A tryptophan, set in a loop just after two glycines, was the most distinctive residue of this site on L-fucose mutarotase from unclassified Acidobacteriota. The rest of the site was largely helical, mixing small side chains with charged and aromatic ones. Variants of a 66-residue minibinder were compared against it, each made from the running best. All structures and binding effects were computed, not measured.

Target sequence: MTRSVLTMDLKDDPAVIAAYRDHHKRVWPEVLQSLRRAGIRQMEIYLLERRLVMVVETDGIDFRHAFAAHVSSHPRVAEWESLMKSMQAPPPGGSDGGWWTEMQPIFQLEVVDEPITETAPRR

Starting binder, for which no reliable binding mode was predicted: SDELFANGVDYSKLSDEELFKEVRKNFPQYKQYLKDPELREFFKQGFRKSYAEYAKEEAEERAAAQ

Predicted complex (target, then binder):
Amino acid sequence: MTRSVLTMDLKDDPAVIAAYRDHHKRVWPEVLQSLRRAGIRQMEIYLLERRLVMVVETDGIDFRHAFAAHVSSHPRVAEWESLMKSMQAPPPGGSDGGWWTEMQPIFQLEVVDEPITETAPRR
Amino acid sequence: SDELFANGVDYSKLSDEELFKEVRKNFPQYKQYLKDPELREFFKQGFRKSYAEYAKEEAEERAAAQ
Repeated sequence: MTRSVLTMDLKDDPAVIAAYRDHHKRVWPEVLQSLRRAGIRQMEIYLLERRLVMVVETDGIDFRHAFAAHVSSHPRVAEWESLMKSMQAPPPGGSDGGWWTEMQPIFQLEVVDEPITETAPRR
Repeated sequence: SDELFANGVDYSKLSDEELFKEVRKNFPQYKQYLKDPELREFFKQGFRKSYAEYAKEEAEERAAAQ
């Protein structure tokens, strides 16, 4: 399982930001199926003002490779991606081409298991 | 149905060169995937999966779920 964290901005327009949120209330079925078939096991998108953060886990494949297969898998996926790009903008430090920009990990706390007790719930 | 994408092309049957021409013509937003050899191979993988195969798999999953 490979975890990636990526960022993207939305255009700085309250109507665009609201529309982006609304589209993600019911993502098109073809998009969801394609993401799963591409090896994307979990995907979360977070929003603060116009800044997006995506946290994704893939199984046996790097996210950029999985997403490349995903975007070309179905005409409805291509339509979805065009719609998303119409609302997106490169973040500071983002590359040309409108891709989600991969963020580098700079810290991770490792949590060790506590001793098992009969009354303590496990996490 | 013969309409696999909006333009009616069956991308699963194109050679690499034909596919790249179609992408430059009809999907310019995806040109960056053609520049990286590793991304290109995974990108082609998506196009090789036809609409008919996708629809067939959905029907089988639906039938199994009844």

Round 1 introduced F43L+E61L, which came out ahead in the prediction and became the running best. Both positions lay in the binder's third helix. The binder now settled on the target, with L43 resting against target S72 and hydrogen-bonding to it through the backbone, while L61 made no lasting contact. This round could not separate the two contributions.

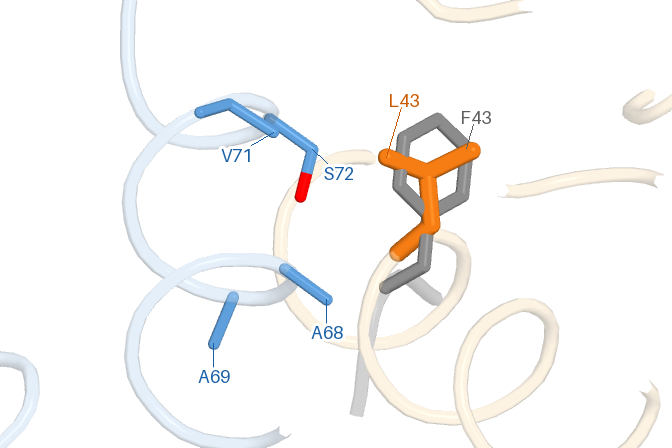
F43L beside target A68, A69, V71 and S72, with the old side chain in gray, the new one in orange and target residues in blue. The close-ups each come from a single predicted structure, whose polar contacts are dashed; the text counts only contacts that most of the models share.

In round 2, D36S+L43M was expected to reduce affinity and was set aside. Binder D36, in a loop, had formed a salt bridge with target R64, which uncharged serine cannot reproduce, and methionine put a more flexible chain where leucine had met target S72. The variant could not be placed reliably, and either replacement might have been responsible.

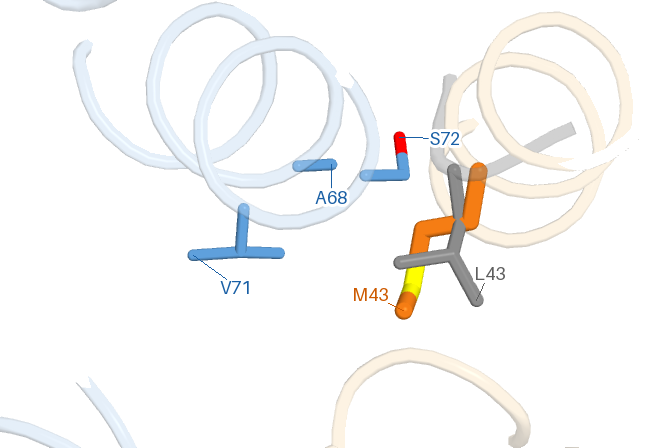
L43M with target A68, V71 and S72.

Q32G, in round 3, came out far ahead in the prediction and was kept. The glutamine, in the second helix, had lain against target G97 and W99, whereas glycine only grazed G97. The binder shifted: its Q29 came against W99, F5 reached P75, and Y30 traded a hydrogen bond with the V71 backbone for one with E81. Binder Y33 lost touch with V71 and W99. Removing the side chain probably made room for a better overall fit.

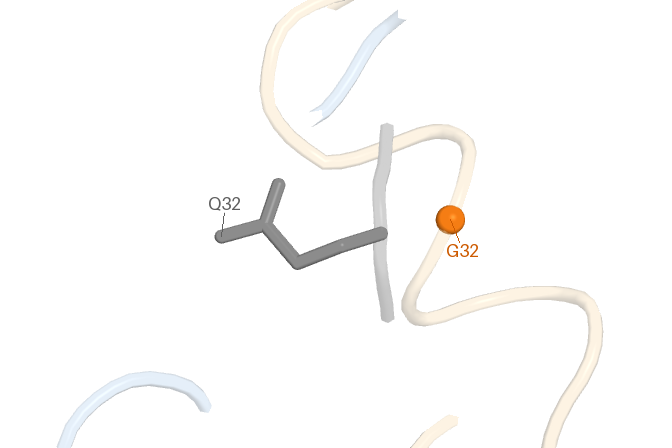
Q32G, with the old binder overlaid on the new pose.

Round 4 tested F42L, which fell far behind in the prediction and was dropped. The phenylalanine, in the third helix, had leaned on target H65, and with leucine no dependable binding mode emerged. In this background, the broad ring may have provided support that a smaller aliphatic group could not.

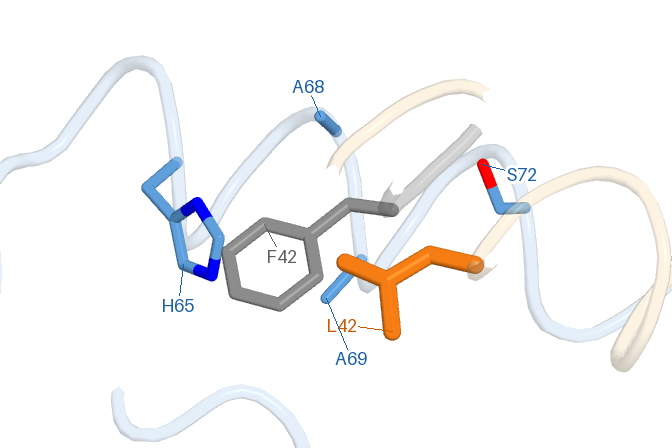
F42L with target H65, A68, A69 and S72.

Y30L left predicted affinity about the same in round 5, and the running best kept its tyrosine. This loop residue had touched target V71 and E81, hydrogen-bonding to the latter. Leucine retained V71 and met W99 instead, so new nonpolar contact may have offset the lost bond.

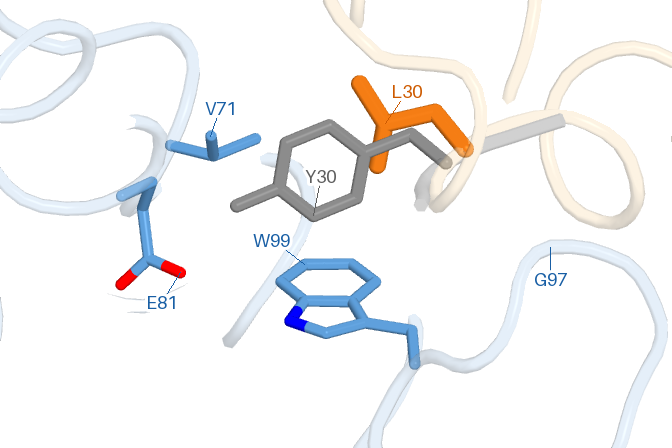
Y30L with target V71, E81, G97 and W99.

Round 6 combined A6N+Y33E, a pair expected to reduce affinity greatly. Binder A6, in a loop, had sat against target E79, and Y33, in the second helix, had covered R64, F67 and A68. The variant had no well-defined placement. Exchanging a ring for a carboxylate near nonpolar F67 and A68 was a plausible cause, although the larger side chain at position 6 could also have interfered.

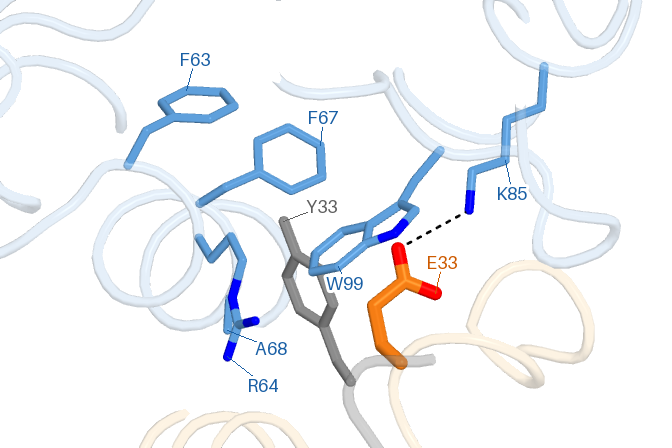
Y33E with target F63, R64, F67, A68, K85 and W99.

In round 7, L61E restored the starting glutamate and came out far behind in the prediction, so leucine stayed. Neither residue at this third-helix position held a stable contact with the target, leaving the result unexplained by the interface. An effect on the binder's own fold or charge was possible.

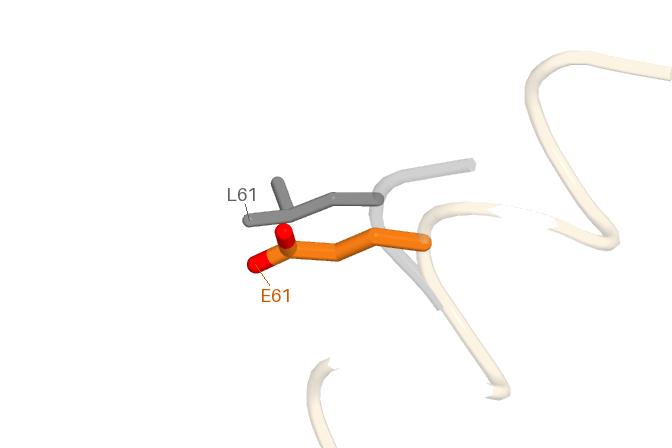
L61E, with no target residue near enough to be drawn.

Round 8 brought F27I+Q29R, and predicted affinity dropped steeply. In the loop before the binder's second helix, F27 had rested on target A78, and Q29 on K85 and W99. The variant could not be positioned with any certainty. Arginine may have been repelled by K85, or branched isoleucine may have filled the ring's space poorly.

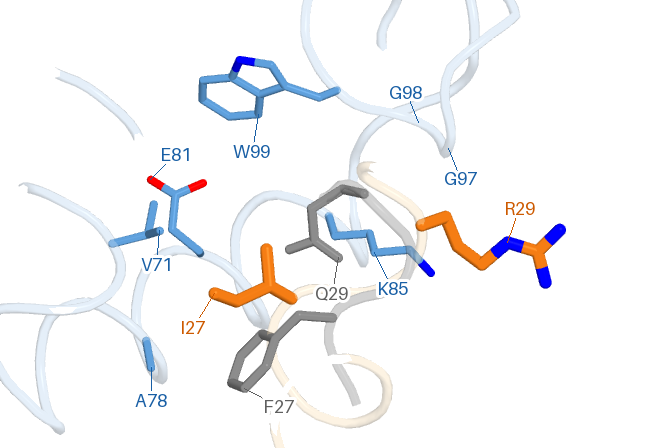
F27I+Q29R with target residues including A78, E81, K85 and W99.

K31A, in round 9, was expected to enhance affinity and joined the running best. The lysine, in the second helix, had only brushed target D96. Alanine made no persistent contact, but binder F27 gained one with target S82. Alanine favors helices, and it may have steadied this segment at little cost to the interface.

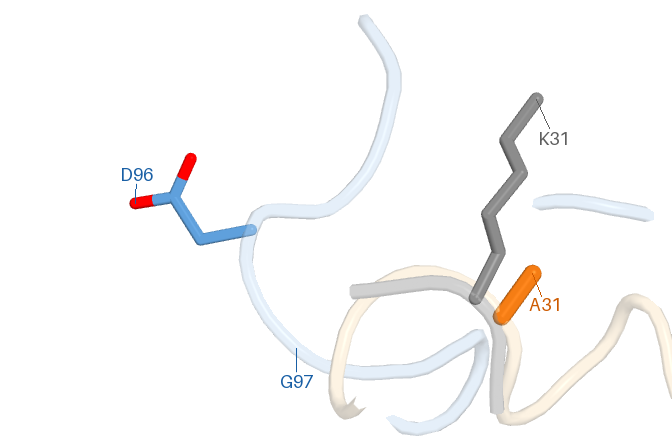
K31A with target D96 and G97.

Round 10 tried S50N+Y51E, which trailed far behind in the prediction. On the third helix, S50 had hydrogen-bonded to the backbone of target S72 and touched S73, while Y51 lay against P75. No trustworthy arrangement remained. Asparagine may have been too long for serine's bond, and glutamate lacked the flat face that suits a proline ring, but their effects were not separated.

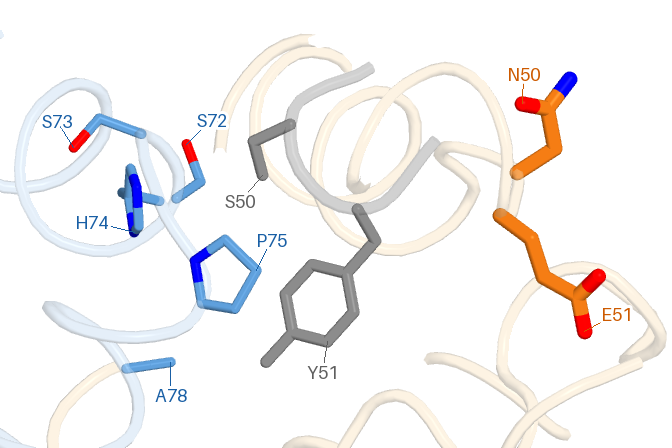
S50N+Y51E overlaid on the earlier design's pose, with target S72, S73, H74, P75 and A78.

Round 11 applied Y30L to the binder now carrying A31, and it came out behind in the prediction. Tyrosine had contacted target V71 and E81, while leucine reached only V71. Binder Q29 gained a backbone hydrogen bond with target G97, but F27 lost E81 and S82, and P28 lost K85. Unlike in round 5, leucine found no compensation at W99, and the surrounding loop appeared to loosen.

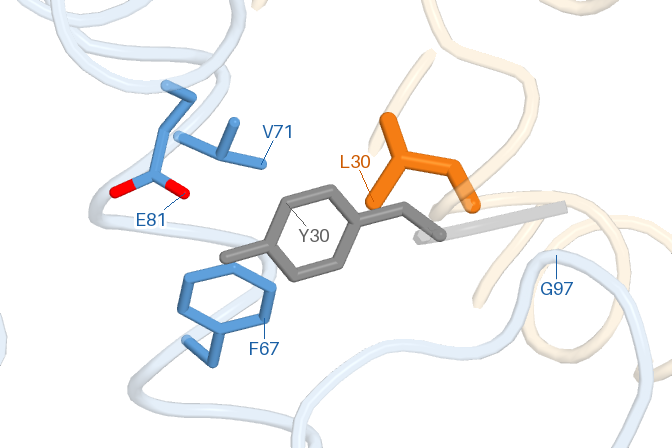
Y30L with target F67, V71, E81 and G97.

In round 12, Q29V was expected to reduce affinity sharply. The glutamine had tied two parts of the site together, hydrogen-bonding to the backbone of target E81, lying against K85 and W99, and pairing backbone to backbone with W99. Valine touched E81, S82 and K85 but made neither bond. The binder moved, and its Y30 gained bonds to the target backbone at V71 and A78, while A6 lost E79 and F27 lost E81 and S82. A short nonpolar branch apparently could not replace glutamine's reach and amide.

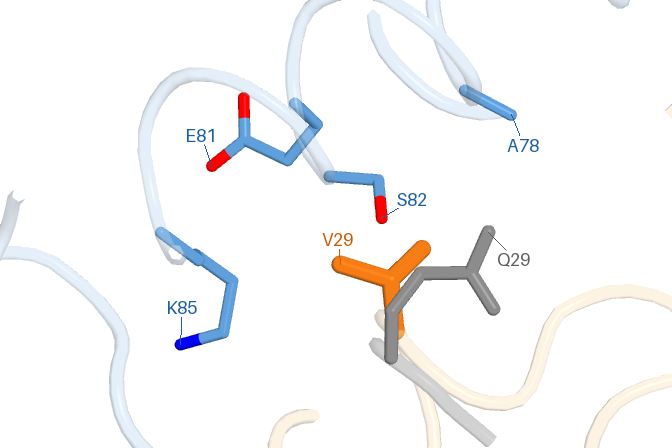
Q29V with target A78, E81, S82 and K85, the old binder overlaid on the new pose.

Q29E+Y51F followed in round 13 and landed far behind in the prediction, with no settled binding mode. Glutamate resembles glutamine in shape, but its side chain cannot donate a hydrogen bond to the backbone of target E81, and it would bring like charges together. Phenylalanine meanwhile removed the hydroxyl from the ring beside target P75. Either change could have contributed.

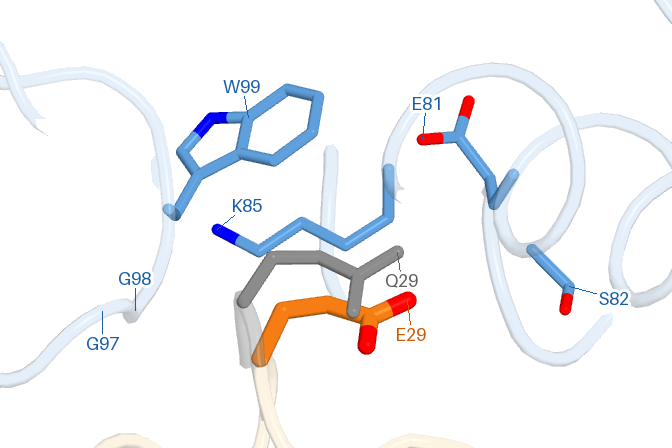
Q29E with target E81, S82, K85, G97, G98 and W99.

Round 14 paired F42L+R48K, which was expected to enhance affinity and was carried forward. In the third helix, F42 had by now been lying against target A68 and A69, whereas leucine met H65 and A68. Neither arginine nor lysine at position 48 engaged the target consistently. Since F42L alone had fared badly in round 4, the difference might reflect R48K, the intervening K31A or both, and leucine could not be given the credit.

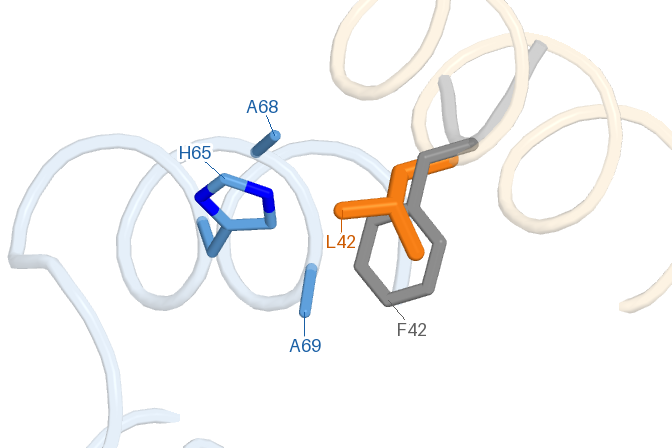
F42L with target H65, A68 and A69.

With L42V+S50Q in round 15, predicted affinity fell a long way. Valine touched target A68 and A69 but not H65, and glutamine stayed against S73 without serine's bond to the S72 backbone. Farther off, binder Q29 lost its hydrogen bonds to target E81 and W99, and Y33 lost G97. A poorer fit along the third helix seemed to spread across the interface, though neither replacement was tested alone.

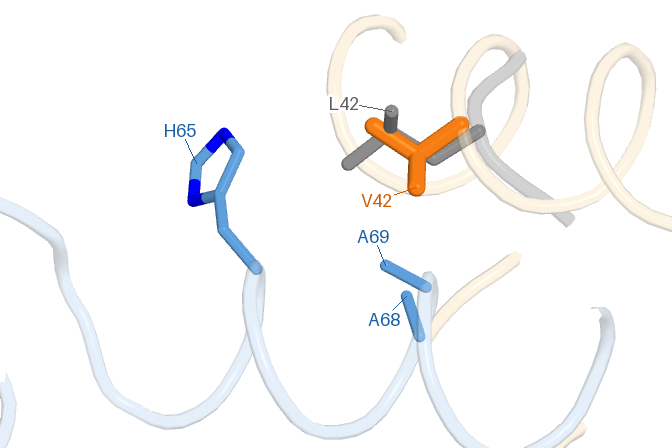
L42V with target H65, A68 and A69.

Round 16 made the replacement F47Y, which came out behind in the prediction. Both rings, on the third helix, lay against target S72, and the tyrosine variant added a backbone-to-backbone hydrogen bond with it. These contacts did not account for the decline, although partly burying a hydroxyl without a partner might have.

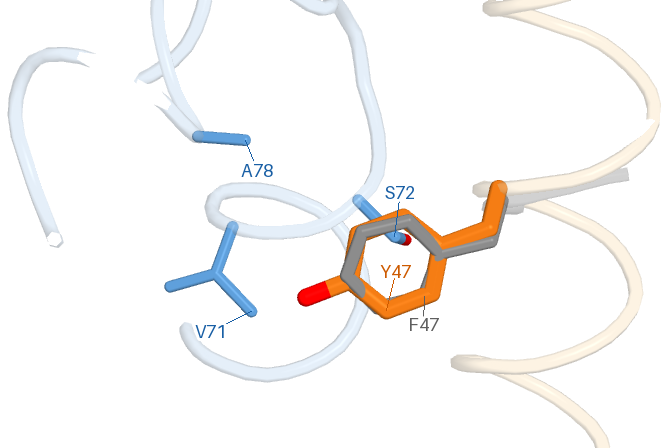
F47Y with target V71, S72 and A78.

Y51F, on its own in round 17, was expected to reduce affinity substantially. Tyrosine had rested on target P75, and phenylalanine touched S72 and H74 as well, so lost contact was no explanation. The hydroxyl may have helped orient the ring or suited a partly exposed position. This replacement could also have contributed to the outcome of round 13.

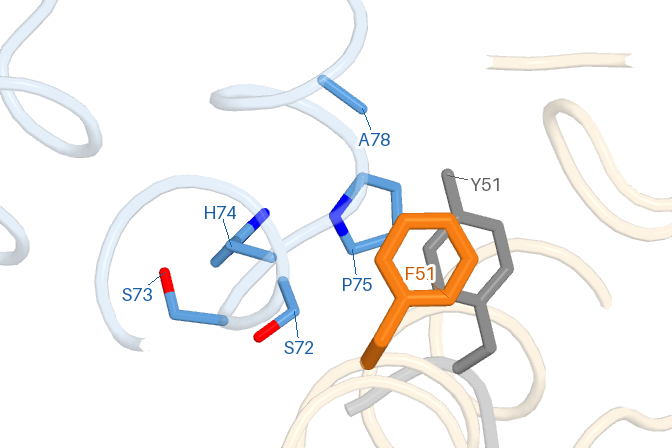
Y51F with target S72, S73, H74, P75 and A78.

In round 18, F47W came out far behind in the prediction. Where phenylalanine had met only target S72, tryptophan also reached H74, P75 and A78 and hydrogen-bonded to the backbone of V71 and S72. The binder shifted, bringing its Y11 to P75, F27 to E79 and Q29 into a hydrogen bond with S82. However, F27 left E81, and binder P28 left K85 and W99. The larger ring probably gained its local contacts at the expense of the loop's fit.

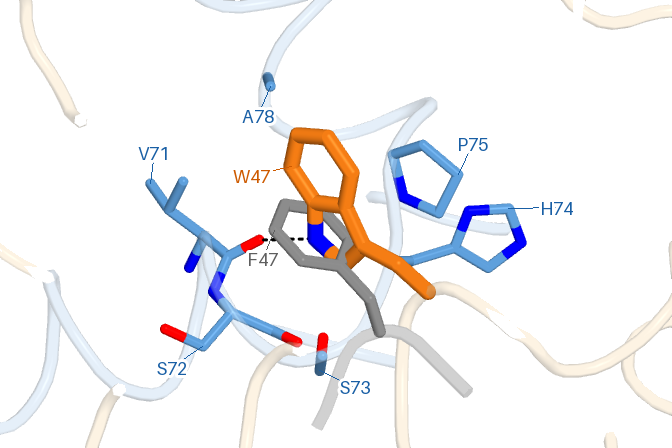
F47W with target V71, S72, S73, H74, P75 and A78, the old binder overlaid on the new pose.

The best design overall was that of round 14, carrying K31A+Q32G+F42L+F43L+R48K+E61L. It came out far ahead of the start in the prediction, and its interface was modelled with confidence.

Final sequence: SDELFANGVDYSKLSDEELFKEVRKNFPQYAGYLKDPELRELLKQGFKKSYAEYAKEEAELRAAAQ

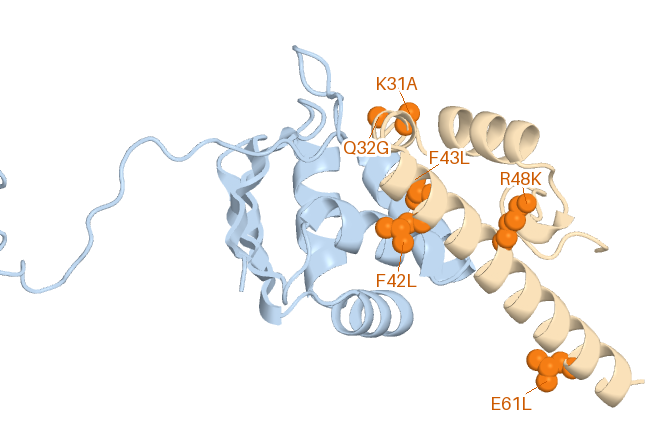
The whole final complex, with the target in pale blue, the binder in pale orange and side chains that differ from the start as orange spheres.

The predictions favored a binder that fitted a loop against target E81, K85 and W99 and laid a helix along the stretch from H65 to P75. In the binder's loop, they favored glutamine at 29, hydrogen-bonded to target backbone and flanked by F27, P28 and Y30. Just beyond it, they preferred alanine at 31 and glycine at 32. Aromatic Y33 covered target R64, F67 and A68, although it, like F27, was only replaced as part of a pair.

Along the third helix, the favored binder set leucines at 39, 42 and 43 against the target patch of R64, H65 and A68, with the preference at 42 depending on the rest of the sequence. It placed phenylalanine at 47 against S72, a small hydrogen-bonding serine at 50, and tyrosines at 51 and 54 against P75. Binder K35 and E38 added polar links to target D96 and H65, neither of them tested. Away from the interface, leucine at 61 was strongly preferred to glutamate.

The predictions disfavored valine at 29, a larger ring at 47 and loss of the hydroxyl at 51, along with every pair that put a charge at 29, 33 or 51 or lengthened residue 50. Overall, they favored side chains that let the loop and helix sit on the target together over those that merely added contacts at one position.